The target was an SCP2 domain-containing protein from unclassified Oceanospirillaceae.

Target sequence: MLDLEDLFQQMQQRFNAQAAENIEAVFQYNLSDQQAFSCEIKDASCSFKSGVHAAPDIVLTLSSDLIVEIIAGQADAMPAFMEGSIVAEGDLTLAPALASLFANANE

Starting minibinder sequence: NSARELFKYNQYIFIAVYRVNELIKEAKEGKGVTKEDIKEAIEEAIEEVEDFIEEAPPEDKETLERYLEILKKILKKVQ

A model of the two together, with the target as the first chain:
């Protein structure tokens, strides 16, 4: 079972404020096997809330195992998206920024 | 090379793959999208990624070649 508070701390730790300077958006993460959460990027900062945001700019659907692997640097998001393991809906111009916003340990 | 250069390539590739996936979905829904439309979109993406590989610094080429192989697999599935 994924601990969202621990996941939020890991994502916060990897957050790249410089990459976020030109971004103001809400990323909704729908985990296929667990509770959803959202990440708001504003003022070069990120904040996390469990649940479904009322007005996300982009919605990403993936498994909890996959997001954990991506954050840990064990999987790459771009190939996962290309293969259909991540589904993106909404303002898709935001999706490529995720690799820069949350640098993995092996970047 | 800077991470910003690879970010530009990734931005193009993500949008191109998303467009291909939308075309495949529309074809299944009978919205007037042909296999040739889908093939052309994938071939355009392949050509651009091949150009990126030629331009890219050595440290980025391996990553771009991996993406190119995935695009070619998608093209085979459509044919």
């Amino acid at each position: 079972m994924l601990d969202l508070e621990d996941l939020f701390q890991q994502m916060q730790q990897r957050f790249n404020a410089q990459a976020a300077e030109n971004i103001e958006a809400v990323f909704q993460y729908n985990l296929s096997d667990q509770q959803a959460f959202s990440c708001e990027i504003k003022d070069a900062s990120c904040s996390f809330k469990s649940g479904v945001h009322a007005a996300p700019d982009i919605v990403l659907t993936l498994s909890s195992d996959l997001i954990v692997e991506i954050i840990a640097g064990q999987a790459d998001a771009m190939p996962a998206f290309m293969e259909g393991s991540i589904v993106a809906e909404g303002d898709l111009t935001l999706a490529p920024a995720l690799a820069s916003l949350f640098a993995n340990a092996n970047e | 090379n800077s991470a910003r250069e690879l970010f530009k390539y990734n931005q193009y590739i993500f949008i191109a793959v998303y467009r291909v996936n939308e075309l495949i979905k529309e074809a299944k829904e009978g919205k007037g999208v042909t296999k040739e439309d889908i093939k052309e979109a994938i071939e355009e993406a392949i050509e651009e990624v091949e150009d990126f590989i030629e331009e890219a610094p050595p440290e980025d080429k391996e990553t771009l070649e991996r993406y190119l192989e995935i695009l070619k697999k998608i093209l085979k599935k459509v044919q």

All structures and effects on binding were computed, and are best read as plausible estimates rather than measurements.

The first mutant, F7S/Q11W/F14W/Y18V, altered binder helix 1, where F7 and Q11 had touched target P96, F14 target M78, F81, L92, A95 and P96, and Y18 target A88 and L92. Together, the substitutions were predicted to disfavor binding. No reliable pose emerged, perhaps because the tryptophans crowded the interface while the flanking positions lost their aromatic packing.

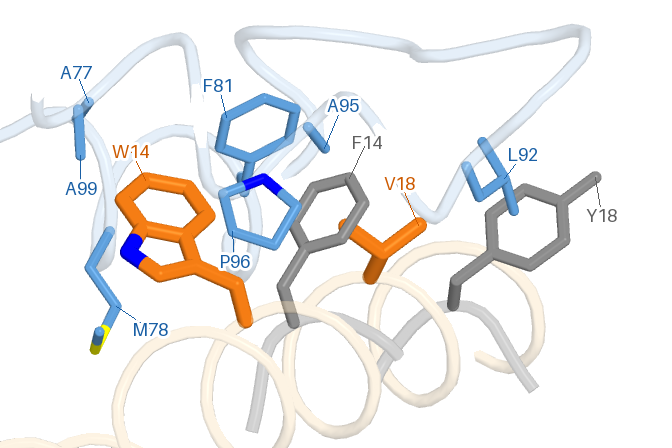
F14W and Y18V near target M78, F81, L92 and P96, with old side chains gray, new ones orange and target residues blue. These views use one predicted model apiece and draw its polar contacts as dashes; the text counts only contacts that most of the models share.

I13A/F14W/R66M/I70V, also made from the starting design, combined the tryptophan at binder position 14 with changes to I13 (helix 1, against target M82), R66 (helix 3, salt-bridged to target D76 and touching P79) and I70 (helix 3, against target P79 and M82). The mutant underperformed the starting design in the prediction. It could not be placed with confidence, and added bulk at position 14 or thinner packing around target M82 may have contributed.

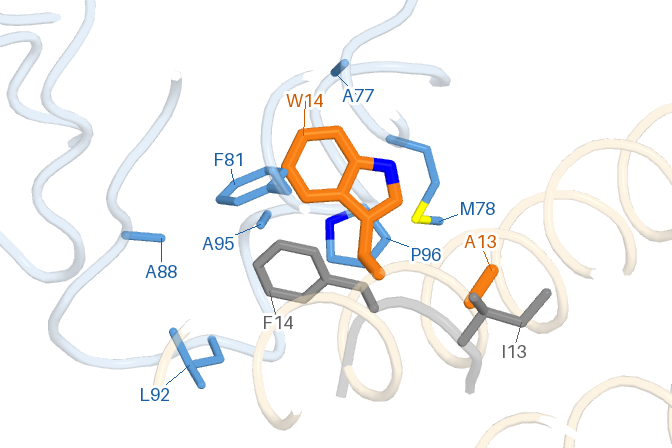
F14W and I13A with target M78, F81, L92 and P96.

In binder helix 3, I70F/I74M replaced I70, which rested on target P79 and M82, and I74, which only grazed M82. Introducing the pair decreased predicted affinity. The binding mode was uncertain, although a phenyl ring might have been too large for position 70.

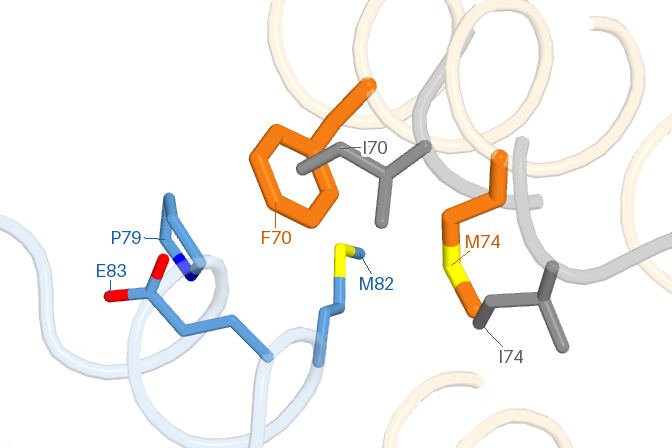
I70F and I74M beside target P79, M82 and E83.

I15F/R66E changed I15 in binder helix 1, which had no consistent target contact, and reversed the charge of R66, the partner of target D76. This variant showed a computed gain in affinity and became the current lead. Binder F15 now lay against target L92 and T93, whereas E66 sat near the similarly charged target D76. The added packing plausibly outweighed the lost salt bridge, but neither substitution was tested alone.

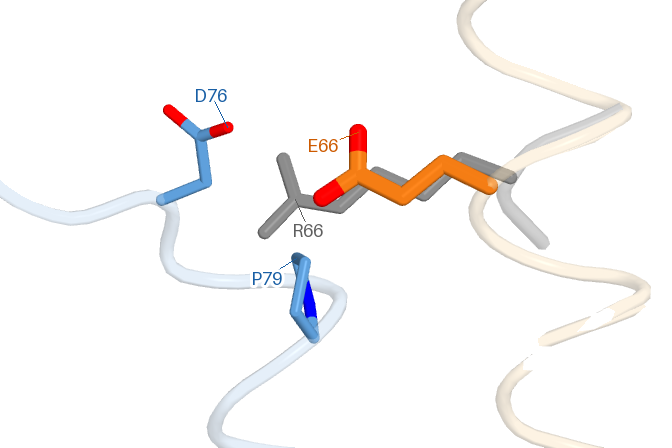
R66E beside target D76 and P79.

I13N/Y67F altered binder I13, which contacted target M82, and Y67 in helix 3, which covered target M78, P79 and M82. The mutant was expected to bind far less tightly than the current lead. No dependable complex was obtained. A polar amide beside methionine, loss of the tyrosine hydroxyl, or both could have been responsible.

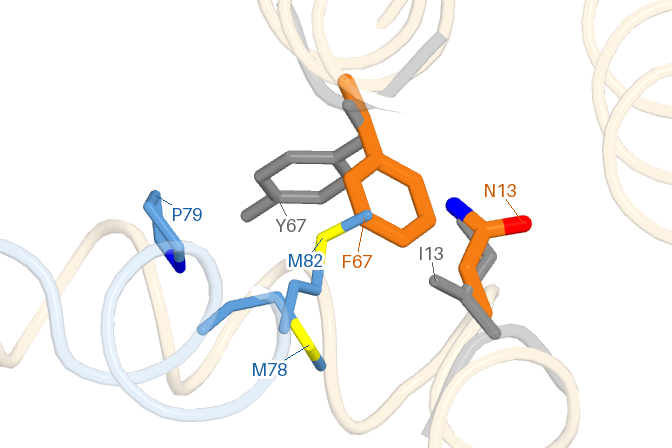
I13N and Y67F, superimposed on the earlier pose, with target M78, P79 and M82.

I13P/Y18W replaced binder residues that touched target M82 and L92, respectively. These substitutions strongly disfavored modelled binding. The pose was unresolved. Proline lacks the backbone NH needed for helical hydrogen bonding and may have distorted helix 1, while the effect of the larger ring could not be separated.

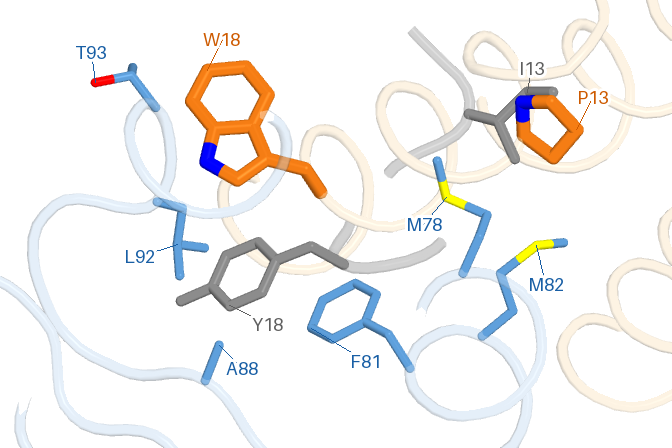
Y18W and I13P with target M78, M82, A88 and L92.

I70V/L71V shortened two side chains of binder helix 3, both of which contacted target M82, with I70 also reaching target P79. When assessed computationally, the mutant performed about like the current lead, and it was not retained. V70 kept only target M82, which V71 scarcely reached. New contacts from binder I13 to target M78 and from binder Y67 to target D76 may have offset the lost packing.

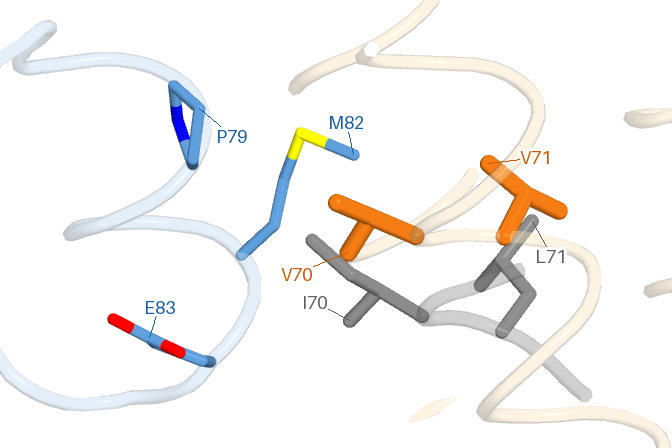
I70V and L71V facing target P79, M82 and E83.

F14Y/Y67I changed binder F14, then seated against target F81, A95 and P96, and binder Y67, which lay over target M78, P79 and M82. Introducing both greatly decreased predicted affinity. No well-defined pose remained. A hydroxyl at position 14 may have been costly to bury among nonpolar residues, and isoleucine may not have replaced the broad ring at position 67.

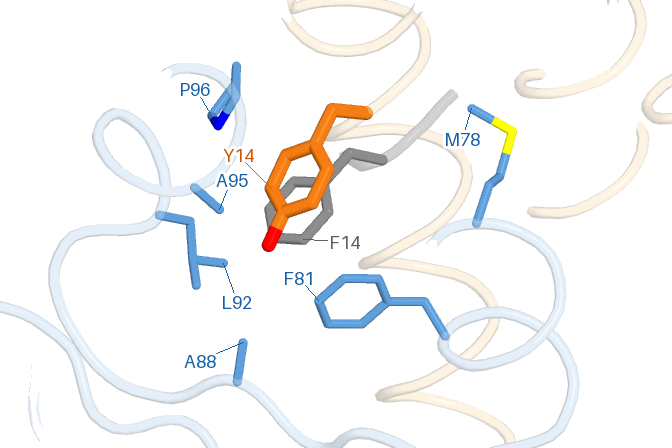
F14Y among target M78, F81, L92, A95 and P96.

F7V/F15N/E66K/Y67N spanned both contacting helices of the binder. F7 had touched target P96 and A97, F15 target L92 and T93, and Y67 target M78, P79 and M82, while E66 lay near target D76. The computed result was a large loss in affinity. The complex could not be modelled reliably, and removing three aromatic rings presumably cost more than a complementary charge could return.

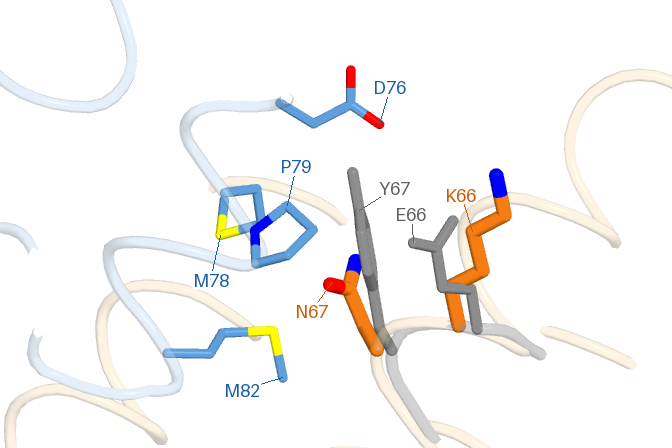
Y67N and E66K, overlaid on the earlier pose, with target D76, M78, P79 and M82.

I13V/L71F/K73R/I74K involved binder I13 and L71, both against target M82, together with I74, which brushed that residue, and K73 in helix 3, which had no stable partner. The variant was expected to bind more tightly than the current lead and replaced it. Binder V13 contacted target M78 and M82, F71 stayed on target M82, and K74 hydrogen-bonded to that methionine's backbone. Target E83 gained a salt bridge with binder R73 and packing from binder I70. Adding polar contacts around preserved hydrophobic packing probably helped, although no single substitution could be credited.

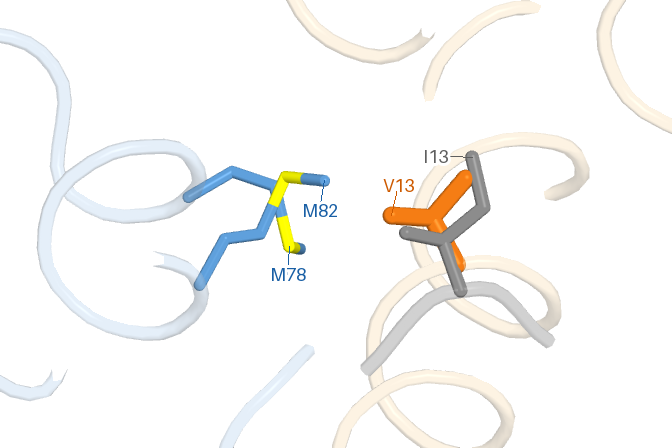
I13V beside target M78 and M82.

F14K/Y18Q replaced binder F14, surrounded by target M78, F81, L92, A95 and P96, and binder Y18, which leaned on target L92. The pair was predicted to disfavor binding strongly. The mutant had no convincing placement, consistent with the cost of stripping water from a charged lysine in a hydrophobic site.

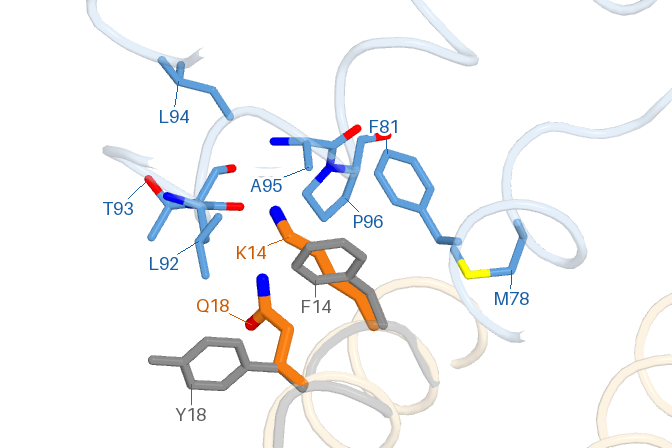
F14K and Y18Q, superimposed on the earlier pose, with target M78, F81, L92 and P96.

V17S/Y18Q paired the same glutamine substitution with a change to V17 in binder helix 1, which touched target M82. In the prediction, this mutant far outperformed the current lead, and it was carried forward. Binder S17 still contacted target M82, while binder Q18 and N21 formed hydrogen bonds to the backbone of target F81 and M82, respectively. This stretch of helix apparently suited polar groups able to pair with exposed backbone. The result also pointed to F14K as the likelier liability in the preceding mutant.

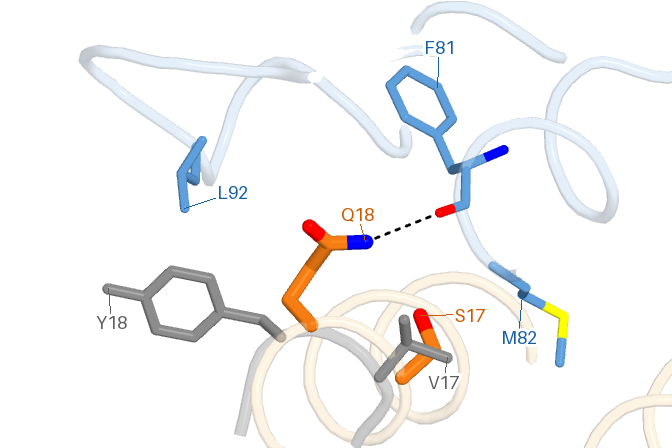
V17S and Y18Q with target F81, M82 and L92.

N10V/E66K/I70R/F71W altered binder N10 (helix 1, against target M78), E66 (near target D76), I70 (on target P79 and M82) and F71 (on target M82). Introducing the set sharply lowered predicted affinity. New contacts could not be assigned with confidence. A charge at position 70 and a larger ring at position 71 may have disrupted packing around the target methionine.

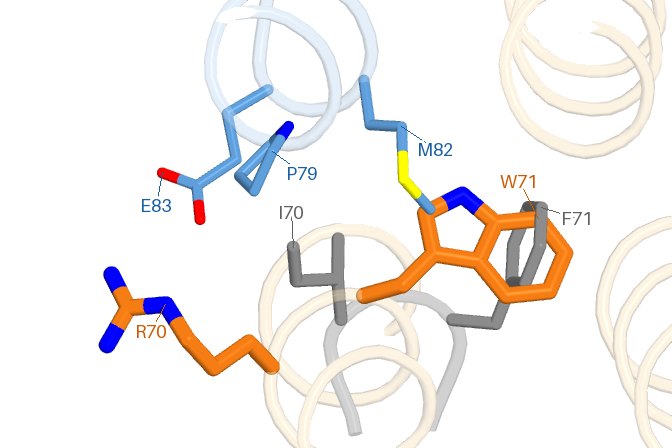
I70R and F71W, overlaid on the earlier pose, with target P79, M82 and E83.

V13M/N21H changed binder V13, which contacted target M78 and M82, and N21 in helix 1, which was hydrogen-bonded to the backbone of target M82. The variant showed a loss in computed affinity. H21 preserved that bond and added packing against target M82, but M13 no longer touched target M78, and binder Q18 lost its bond to target F81. The larger side chains may have shifted the helix from its closest fit.

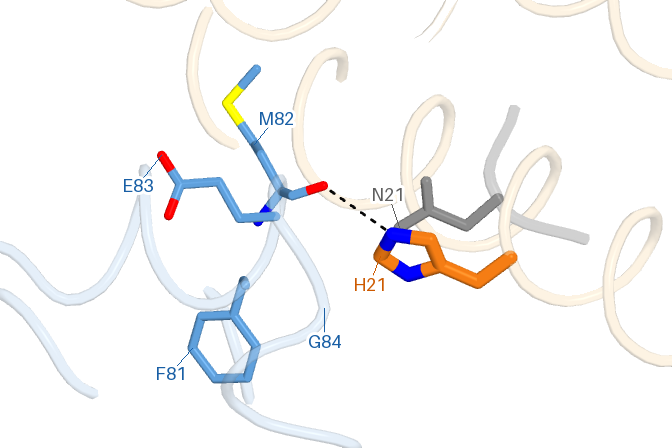
N21H beside target F81, M82, E83 and G84.

F7Q/F14P/Y67L/K74R replaced binder F7 (on target P96), F14 (in the hydrophobic site around target F81), Y67 (on target M78 and M82) and K74 (bonded to the backbone of target M82). This mutant was expected to bind much more weakly than the current lead. Its orientation on the target was uncertain. A proline within helix 1, compounded by lost packing elsewhere, offered a plausible explanation.

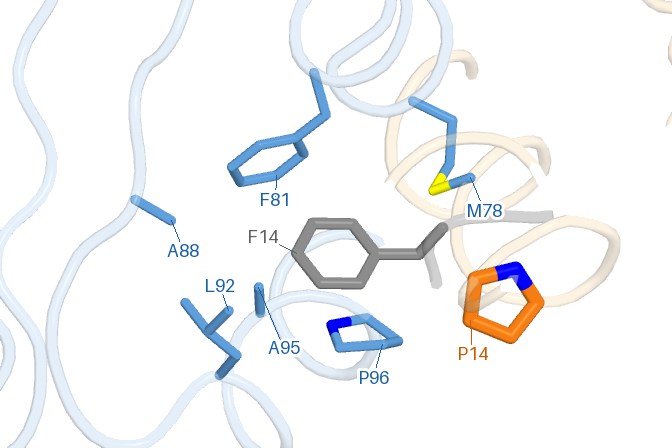
F14P, superimposed on the earlier pose, among target M78, F81, L92, A95 and P96.

N10V/V13E altered two binder residues that touched target M78, with V13 also meeting target M82. The substitutions disfavored binding in the model. V10 contacted target P96 instead and E13 only skimmed target M78, although binder N21 gained a hydrogen bond to the backbone of target F81. That bond apparently did not compensate for poorer coverage of the two methionines.

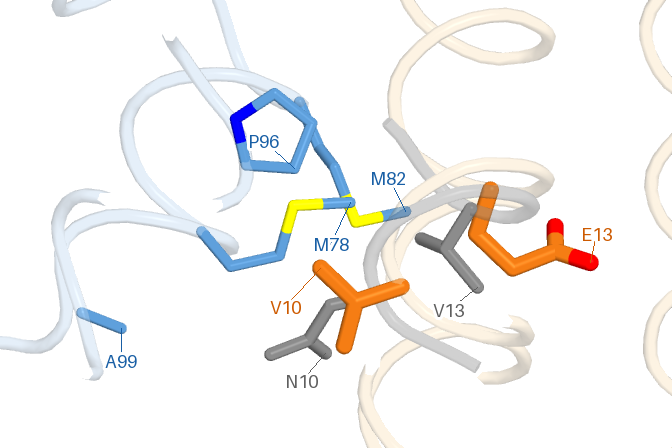
N10V and V13E with target M78, M82, P96 and A99.

F14Y/Q18T/Y67L/I70V changed binder F14 in its hydrophobic site, Q18 (bonded to the backbone of target F81), Y67 (on target M78 and M82) and I70 (on target P79 and M82). On assessment, predicted binding fell far short of the current lead. No trustworthy pose was found. Because I70V had been tolerated earlier, the added hydroxyl at position 14, shorter reach at 18 and lost ring at 67 were likelier causes.

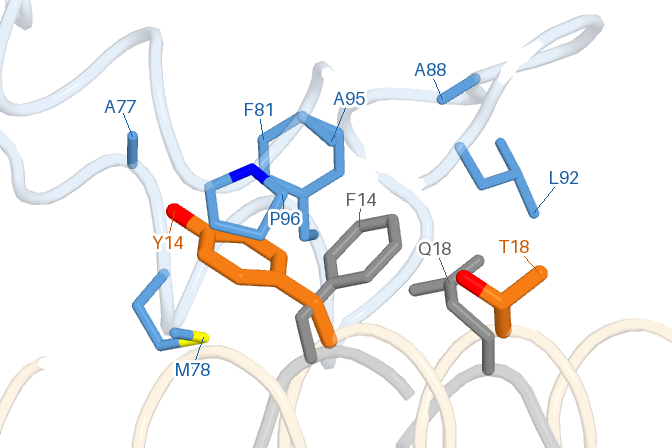
F14Y and Q18T with target M78, F81, A88, L92 and P96.

E5Q/F14V altered E5 in binder helix 1, which made no persistent target contact, and F14, which touched target M78, F81, L92, A95 and P96. Introducing the pair increased predicted affinity, and the mutant became the current lead. V14 retained target M78, F81 and A95. Binder N10 gained target P96, and binder Q11 both packed against target T93 and hydrogen-bonded to its backbone. Meanwhile, binder F15 lost target L92 and T93, and binder Q18 exchanged its backbone bond to target F81 for one to A88. The smaller hydrophobic residue may have let helix 1 settle differently, although a contribution from E5Q could not be excluded.

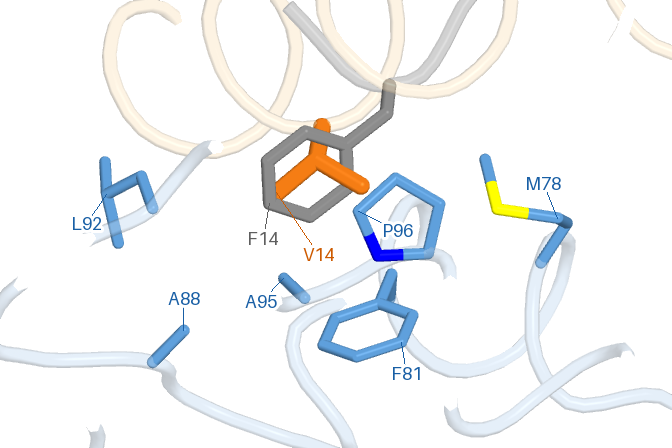
F14V among target M78, F81, A88, L92, A95 and P96.

This mutant was the best design overall. It carried E5Q/I13V/F14V/I15F/V17S/Y18Q/R66E/L71F/K73R/I74K, had a confidently modelled interface and was predicted to bind far better than the starting design.

Final sequence: NSARQLFKYNQYVVFASQRVNELIKEAKEGKGVTKEDIKEAIEEAIEEVEDFIEEAPPEDKETLEEYLEIFKRKLKKVQ

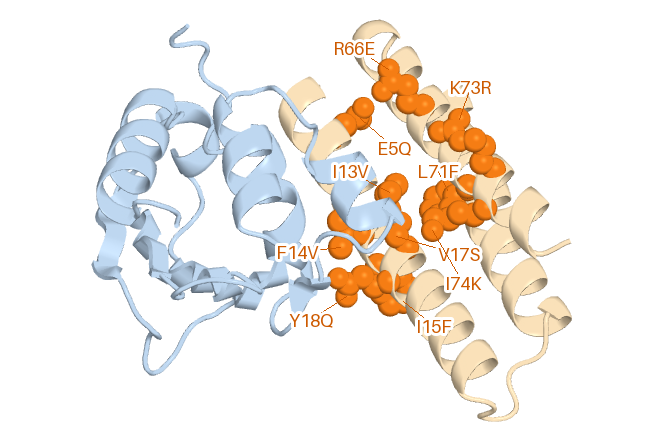
The final complex, with the target pale blue, the binder pale orange and side chains differing from the start shown as orange spheres.

Overall, the predictions favored compact hydrophobic packing around target M78, P79, F81 and M82, bordered by hydrogen bonds to the target backbone. In binder helix 1, valine suited positions 13 and 14, and a small serine fitted at 17, while F7 covered target P96 and A97 and N10 touched target M78 and P96. In binder helix 3, the favored set was tyrosine at 67, an aliphatic residue at 70 and phenylalanine at 71. Every mutant replacing binder F7, N10 or Y67 fared worse, though always alongside other substitutions. The polar border came from binder Q11 and Q18, bonded to the backbone of target T93 and A88, respectively, and from N21 and K74, both bonded to that of target M82. Salt bridges appeared less important, since neither the one to target D76 nor the one to E83 featured in the final interface.

With the caveat that substitutions were always combined, the predictions argued against proline within binder helix 1, against alanine, methionine, asparagine or glutamate at position 13, against charge or anything larger than phenylalanine at 14, and against phenylalanine or arginine at 70.